# Changing a minibinder against a Bacillales Toprim domain-containing protein

The target is a Toprim domain-containing protein from Bacillales.

Target sequence: MPIDKVIIVEGRSDKQRILRLIAEPVEIICTNGTVSPTRLEEILAPYDQLEIYVFVDADKSGEKLRALIKREFPEALHLYTDPAYREVATTPMKVLATVLLGANIDVKAEFIA

Starting binder: EKFEIKIKVKKFPDGYYFILVKAEFNGKTILADLIAKIFKNEKELEEYIAELYKKYKEEGEEILQ

Here is the predicted structure of the unmutated complex.
Amino acid sequence: MPIDKVIIVEGRSDKQRILRLIAEPVEIICTNGTVSPTRLEEILAPYDQLEIYVFVDADKSGEKLRALIKREFPEALHLYTDPAYREVATTPMKVLATVLLGANIDVKAEFIA
Amino acid sequence: EKFEIKIKVKKFPDGYYFILVKAEFNGKTILADLIAKIFKNEKELEEYIAELYKKYKEEGEEILQ
């Protein structure tokens, strides 16, 4: 199956958690902190024909990254979860799976309630 | 010039609601957010949706400037 989706996360732990959940080919990109507009464009330009998803922490760093992506890639879908789970890394696996399913990303059967 | 805010709501198990918000200008998407949130009842959901229209109208205007 060709890859038609890319998920932007902030860190490697976020990436690993999502990789354990998904049941389809998805590119997952870690920004590893703050990125410049130029760097973001370099990272995402190869994927501009793909469905771009943004799943980042609910903090100032994450808000800055979302704002930049909304400016450069306005069709990207921003995933937000309950603010009580401030970070992707601390969000329960079933909650992550539910958000991914809601975004029409296939998840492994063992995580489907 | 046509600015629109479209909101779709889908109910999921365990009281979760998925709220897809799209802001469009002249048919082009300028913002797309998917919000997963738990609500105690439909009245709270309705109040939240009303506030979302206000919030995203302001955010869309900022993006267009």

Every structure and outcome here is a computed prediction, not a measurement.

## Step 1: p.Ala32Gly

Problem: Binder Ala32, in strand 3, shares a backbone hydrogen bond with target His78. What happens when it becomes glycine?

Solution: Predicted binding is greatly reduced, and the starting design remains the reference. The binder can no longer be placed reliably. Glycine's flexibility probably loosens the strand that pairs with the target.

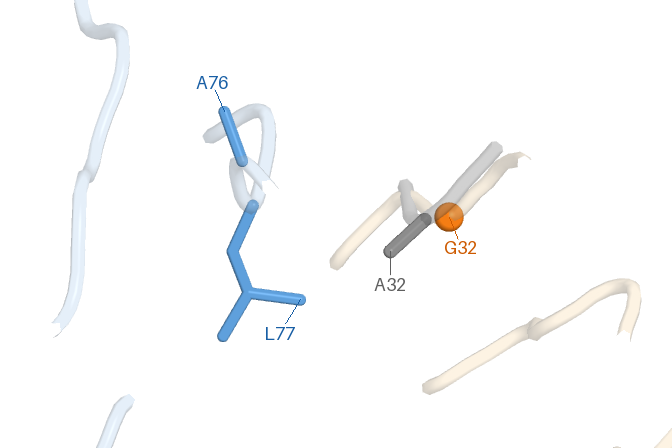
The p.Ala32Gly change near target Ala76 and Leu77, with the old side chain gray, the new one orange and target residues blue. Throughout, dashed lines are the polar contacts of just the one model drawn; some don't hold up in repeat predictions, and the text doesn't count them.

## Step 2: p.Lys37Arg

Problem: Binder Lys37, in strand 3, has no consistent contact with the target. How does arginine compare?

Solution: It outperforms lysine in silico, and this design becomes the reference. Arg37 rests against target Asp82. Its broad, positively charged tip may suit this acidic loop residue better than lysine's small one.

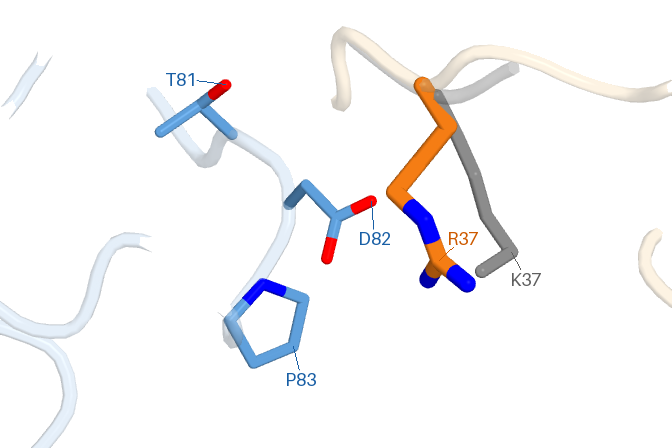
The p.Lys37Arg change beside target Thr81, Asp82 and Pro83.

## Step 3: p.Asp14Gln

Problem: Binder Asp14 sits in a loop and makes no lasting target contact. What does a neutral glutamine do here?

Solution: Predicted binding is essentially unchanged, so Asp14 stays. Gln14 only grazes target Ala113, probably too lightly to matter.

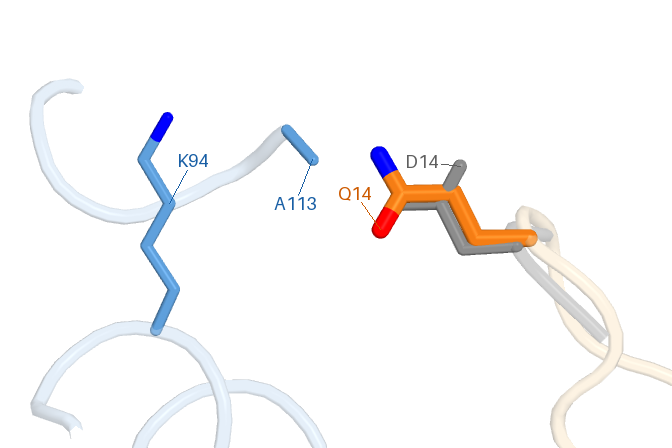
The p.Asp14Gln change with target Lys94 and Ala113.

## Step 4: p.Leu20Thr

Problem: Binder Leu20, in strand 2, just brushes target Leu77. What follows from a smaller, more polar threonine?

Solution: The design ranks far lower and is dropped. No dependable arrangement of the complex emerges. The faint original contact hardly explains this; leucine may instead support the binder's fold or the neighbouring binding strand.

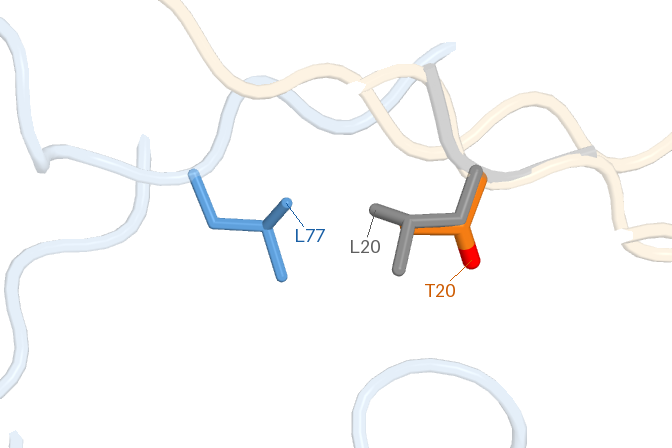
The p.Leu20Thr change near target Leu77.

## Step 5: p.Arg37Tyr

Problem: Binder Arg37 lies against target Asp82. How does an aromatic tyrosine fare in its place?

Solution: Predicted affinity falls, and arginine is kept. Tyr37 touches both Asp82 and Pro83 on the target, but the wider contact does not compensate. Losing a positive charge beside the aspartate is a plausible cost.

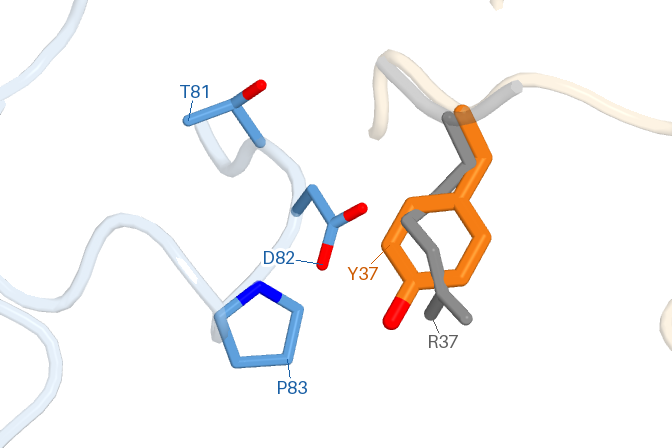
The p.Arg37Tyr change beside target Thr81, Asp82 and Pro83.

## Step 6: p.Asp33Phe

Problem: Binder Asp33, in strand 3, forms a salt bridge with target Lys70 and contacts target Tyr80. What is the effect of phenylalanine?

Solution: The modelled interaction gets much weaker, leaving the reference as it is. The binder's position becomes uncertain. Phenylalanine cannot form the salt bridge, and its ring may crowd a space suited to a short side chain.

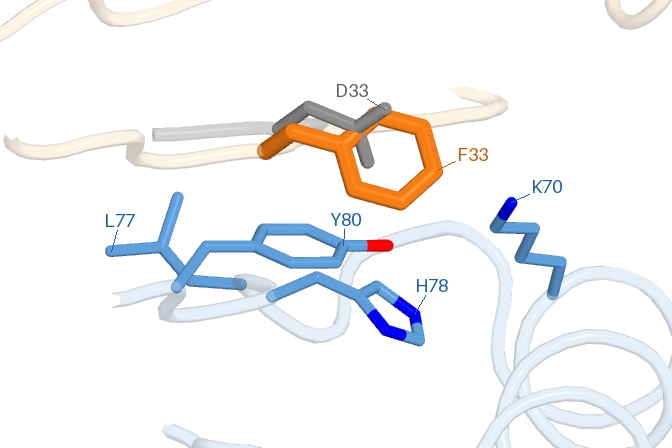
The p.Asp33Phe change among target Lys70, Leu77, His78 and Tyr80.

## Step 7: p.Asp33Glu

Problem: Glutamate has the same charge as binder Asp33 but is one carbon longer. What does that mean for a position touching target Lys70 and Tyr80?

Solution: The variant underperforms in silico, so aspartate stays. Glu33 retains both contacts, touches target His78 and adds a hydrogen bond to target Tyr80. Binder Leu34 gains target Gly102, while binder Arg37 loses target Asp82. The extra length may shift the strand unfavorably, though the contacts give no clear answer.

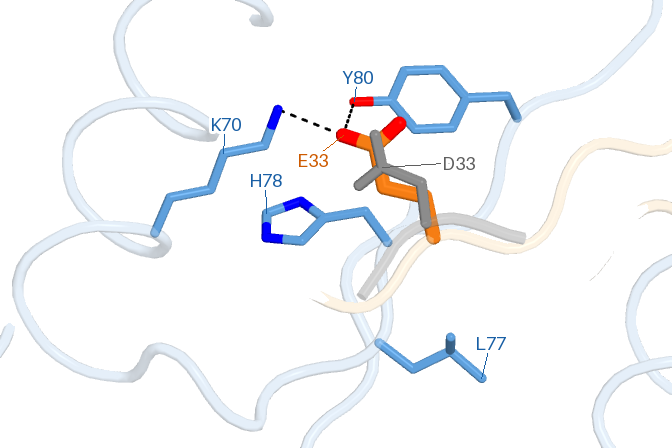
The p.Asp33Glu change among target Lys70, Leu77, His78 and Tyr80.

## Step 8: p.Ala36Val

Problem: Binder Ala36, in strand 3, makes a backbone hydrogen bond with target Tyr80. How does the bulkier valine perform?

Solution: Predicted binding is improved, and Val36 joins Arg37 in the new reference. It keeps that bond, adds a backbone hydrogen bond to target Thr81 and nestles against target Val99. Binder Phe18 loses its contact with that valine, while binder Leu34 reaches target Gly102. Valine favors strands and probably fills this hydrophobic spot better than alanine.

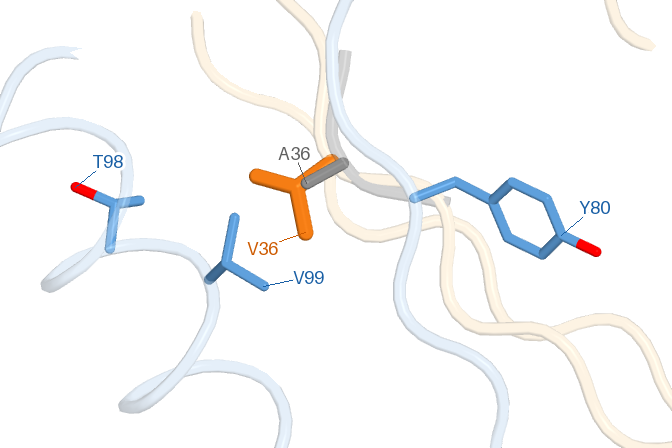
The p.Ala36Val change with target Tyr80, Thr98 and Val99.

## Step 9: p.Ile35Ser

Problem: Binder Ile35, in strand 3, leans on target Tyr80. What happens with a small, polar serine?

Solution: Predicted affinity falls steeply, and the change is discarded. The prediction fails to settle on a binding position. Serine likely gives up both the hydrophobic contact with the ring and isoleucine's preference for strands.

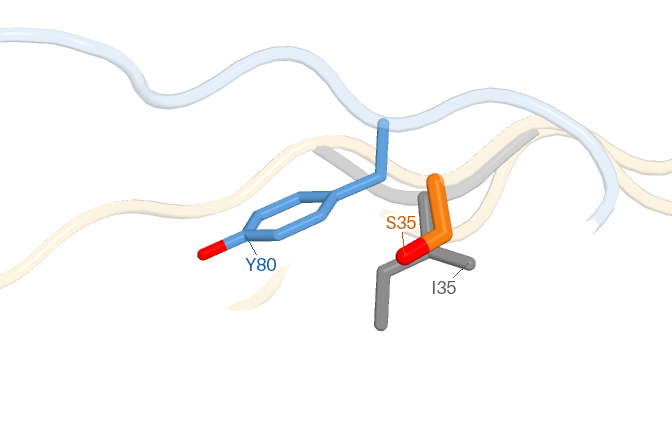
The p.Ile35Ser change beside target Tyr80.

## Step 10: p.Tyr16Phe

Problem: In the reference, binder Tyr16 of strand 2 touches target Thr98. What comes of removing its hydroxyl group?

Solution: This design ranks much lower, so tyrosine remains. Phe16 contacts target Val95 as well as Thr98. Binder Val36 gains a backbone hydrogen bond and Arg37 a salt bridge, both with target Asp82, and Arg37 also meets target Pro83. A hydrogen bond from binder Asp33 to target Tyr80 disappears. These contacts, mostly gains, do not explain the drop.

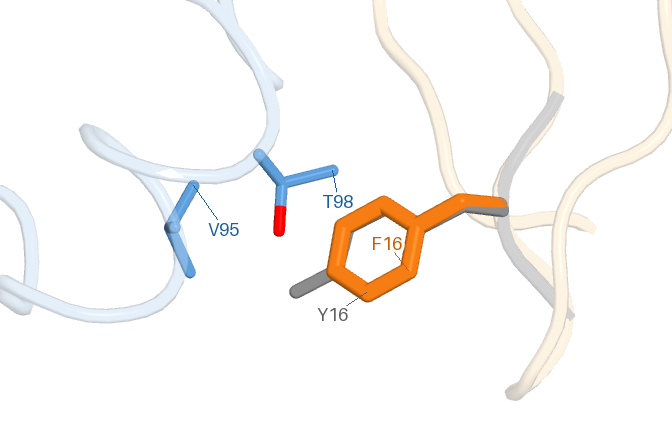
The p.Tyr16Phe change with target Val95 and Thr98.

## Step 11: p.Glu59Lys

Problem: Glu59, on the binder's helix, forms a salt bridge with target Lys70. What does reversing its charge do?

Solution: The modelled interaction gets weaker, and Glu59 is retained. Lys59 puts a positive charge near target Lys70, probably turning attraction into repulsion. Binder Phe12 picks up target Thr98, while binder Asp33 loses its hydrogen bond to target Tyr80.

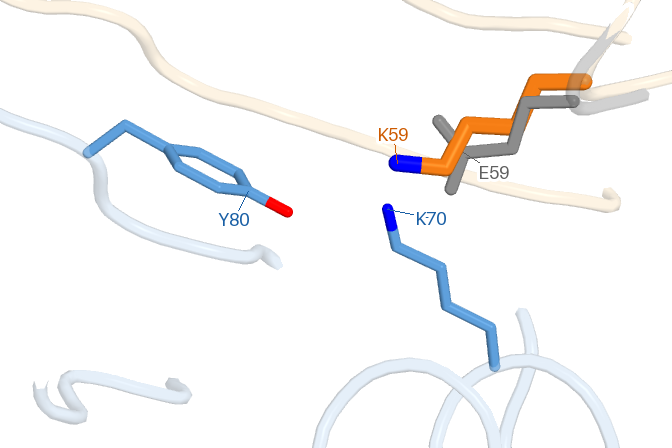
The p.Glu59Lys change with target Lys70 and Tyr80.

## Step 12: p.Leu34Val

Problem: Binder Leu34, in strand 3, contacts target Leu77, Leu79, Gly102 and Ala103, and its backbone pairs with target His78 and Tyr80. How does the shorter valine compare?

Solution: It underperforms by a wide margin in silico and is not kept. There is no trustworthy model of the complex. Valine may be too short, and branch too near the backbone, to fit this hydrophobic pocket.

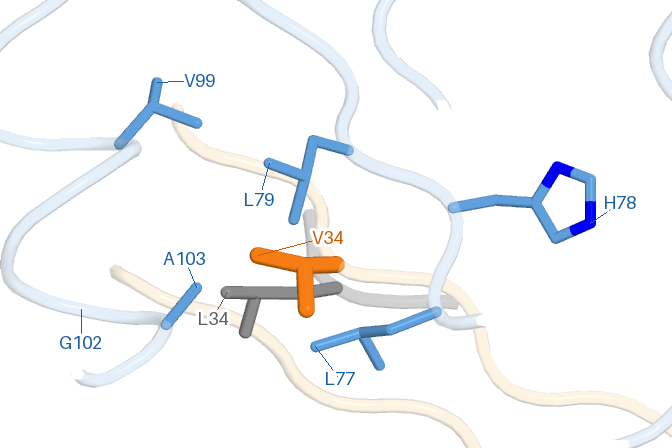
The p.Leu34Val change among target Leu77, His78, Leu79, Val99, Gly102 and Ala103.

## Step 13: p.Leu34Ile

Problem: Isoleucine matches binder Leu34 in size but branches differently. How does it fare between the target's Leu77–Leu79 strand and its helix at Gly102 and Ala103?

Solution: Predicted binding is sharply reduced, and leucine stays. Ile34 preserves the backbone pairing and the other pocket contacts but misses target Gly102. Nearby contacts rearrange: binder Phe18 leaves target Thr98 and binder Ala32 leaves target Leu77, while binder Tyr16 gains target Val95. The pocket seems sensitive to shape as well as volume.

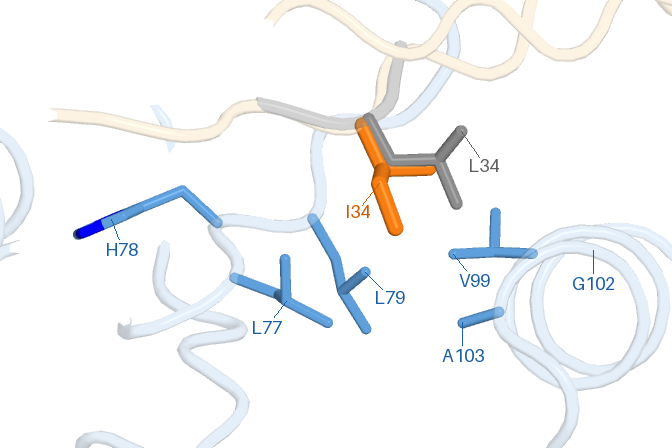
The p.Leu34Ile change among target Leu77, His78, Leu79, Val99, Gly102 and Ala103.

## Step 14: p.Arg37Lys

Problem: With Val36 beside it, binder Arg37 only skims target Thr81, Asp82 and Pro83. What happens on returning to lysine?

Solution: Predicted affinity falls a long way, so Arg37 remains. Lys37 still brushes target Asp82 and Pro83, and such a small contact difference cannot account for the loss. Together with steps 2 and 5, this suggests that arginine's shape matters alongside its charge.

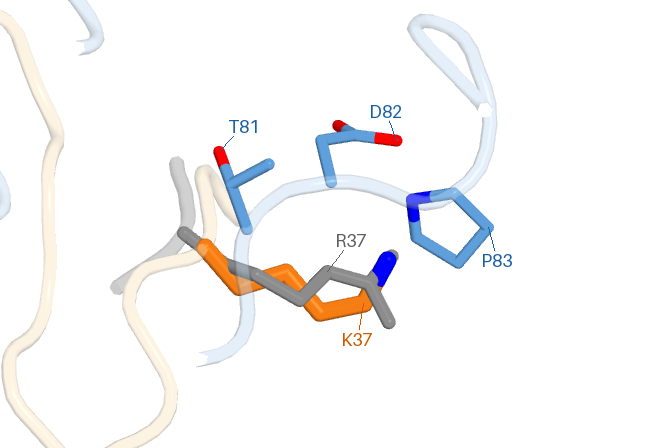
The p.Arg37Lys change beside target Thr81, Asp82 and Pro83.

## Step 15: p.Leu34Tyr

Problem: Binder Leu34 occupies the pocket lined by target Leu77, Leu79, Gly102 and Ala103. What does tyrosine do there?

Solution: The modelled interaction becomes far weaker, and the reference stands. The binder is not docked with any certainty. A large ring with a polar tip probably fits poorly in a pocket that also disfavors valine and isoleucine.

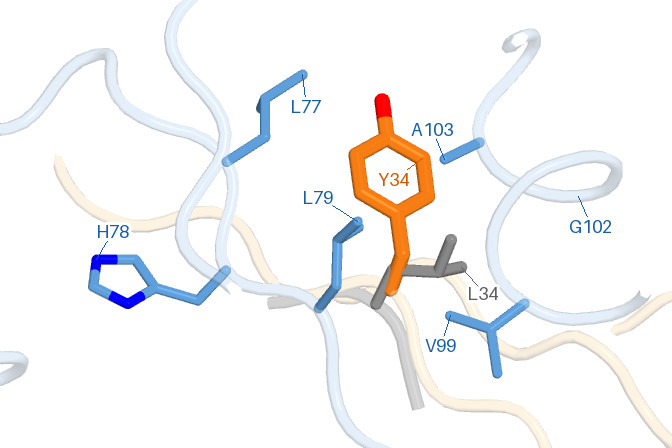
The p.Leu34Tyr change among target Leu77, His78, Leu79, Val99, Gly102 and Ala103.

## Step 16: p.Ala32Asn

Problem: Binder Ala32 now touches target Leu77 besides bonding to the backbone of target His78. What is the effect of asparagine?

Solution: Predicted affinity rises, and the new reference carries Asn32, Val36 and Arg37. Asn32 keeps both contacts and adds a hydrogen bond to the backbone of target Glu75. Binder Phe12 gains target Thr98, while binder Asp33 loses its hydrogen bond to target Tyr80. The amide likely secures this end of the strand, which glycine cannot do.

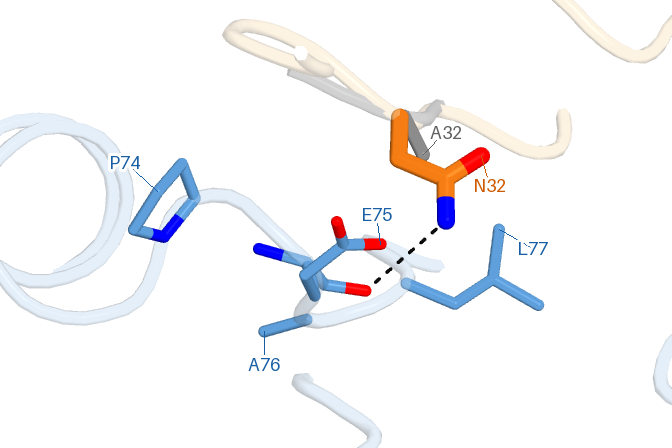
The p.Ala32Asn change with target Pro74, Glu75, Ala76 and Leu77.

## Step 17: p.Thr29Ile

Problem: Binder Thr29, in strand 3, sits against target Glu75. How does the nonpolar isoleucine compare?

Solution: The design ranks about level with the reference, which keeps threonine. Ile29 makes the same contact, though binder Ile63 no longer touches target Lys70. The threonine hydroxyl appears dispensable.

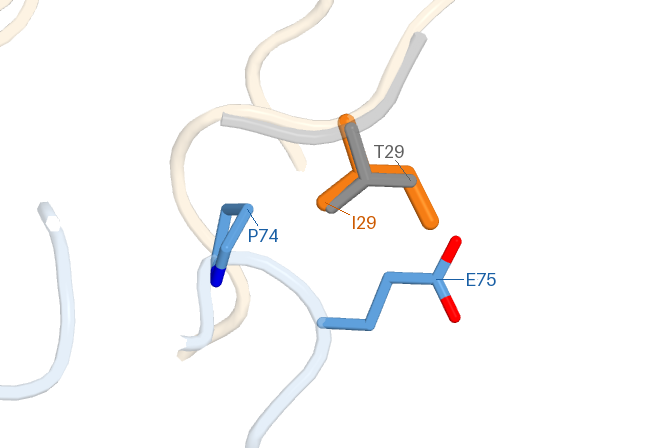
The p.Thr29Ile change beside target Pro74 and Glu75.

## Step 18: p.Ile49Val

Problem: Ile49, in the binder's helix, has no regular contact with the target. What follows from shortening it to valine?

Solution: Predicted binding is practically unchanged, and the change is not adopted. Val49 also stays clear of the target, and the fold presumably tolerates losing one carbon.

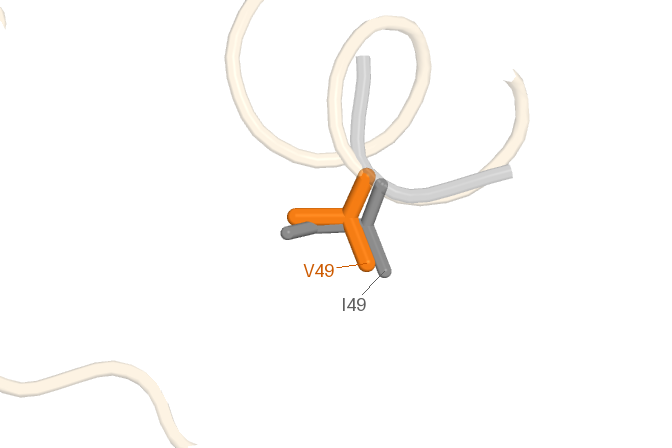
The p.Ile49Val change, with no target residue near enough to draw.

## Step 19: p.Tyr16Asn

Problem: Binder Tyr16 rests on target Thr98. How does a smaller polar residue, asparagine, perform?

Solution: It underperforms in silico, so Tyr16 is kept. Asn16 still touches target Thr98, but binder Asp14 loses a salt bridge it makes with target Lys94 in the reference, and binder Ile63 leaves target Lys70. Since phenylalanine also ranks lower, the ring and hydroxyl together may help position this part of the binder.

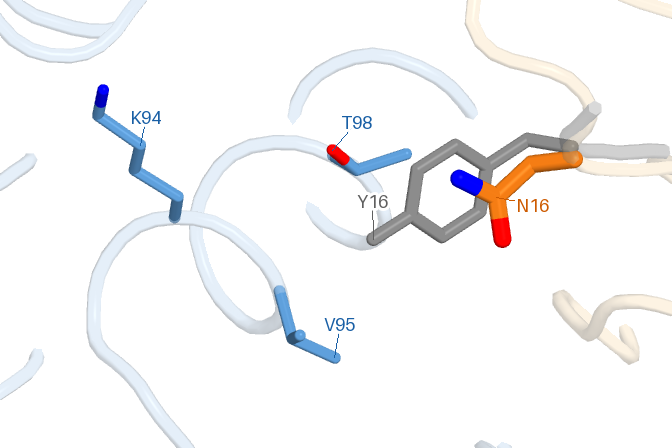
The p.Tyr16Asn change with target Lys94, Val95 and Thr98.

## The final design

The best design comes from step 16 and carries p.Ala32Asn + p.Ala36Val + p.Lys37Arg. It ranks far higher than the starting design, and its interface is predicted with confidence.

Final binder: EKFEIKIKVKKFPDGYYFILVKAEFNGKTILNDLIVRIFKNEKELEEYIAELYKKYKEEGEEILQ

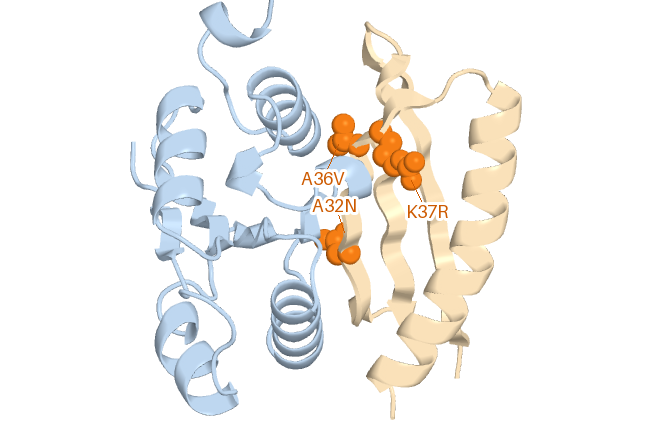
The whole final complex, with the target pale blue, the binder pale orange and side chains that differ from the start as orange spheres.

## What this target wants from a binder

The predictions favor a binder strand whose positions 32, 34 and 36 pair backbone to backbone with target His78 and Tyr80. At its center, binder Leu34 fills the hydrophobic pocket formed by target Leu77, Leu79, Gly102 and Ala103. Along the same strand, they favor Asn32 bonding to the backbone of target Glu75, hydrophobic Ile35 on target Tyr80, Val36 against target Val99 and Arg37 beside target Asp82.

Around the strand, the models prefer negative charge facing target Lys70, supplied by binder Asp33 and Glu59. The binder's aromatic Phe12, Tyr16 and Phe18 cover the target helix at Thr98, with tyrosine preferred at 16. Binder positions 14, 29 and 49 tolerate the single replacements tried.

On the binder, the predictions argue against glycine at 32, small polar residues at 20 or 35, longer or aromatic residues at 33 and positive charge at 59. Even conservative swaps at 16, 34 and 37 cost heavily in predicted binding, so neither chemical similarity nor extra contacts is a safe guide with this target.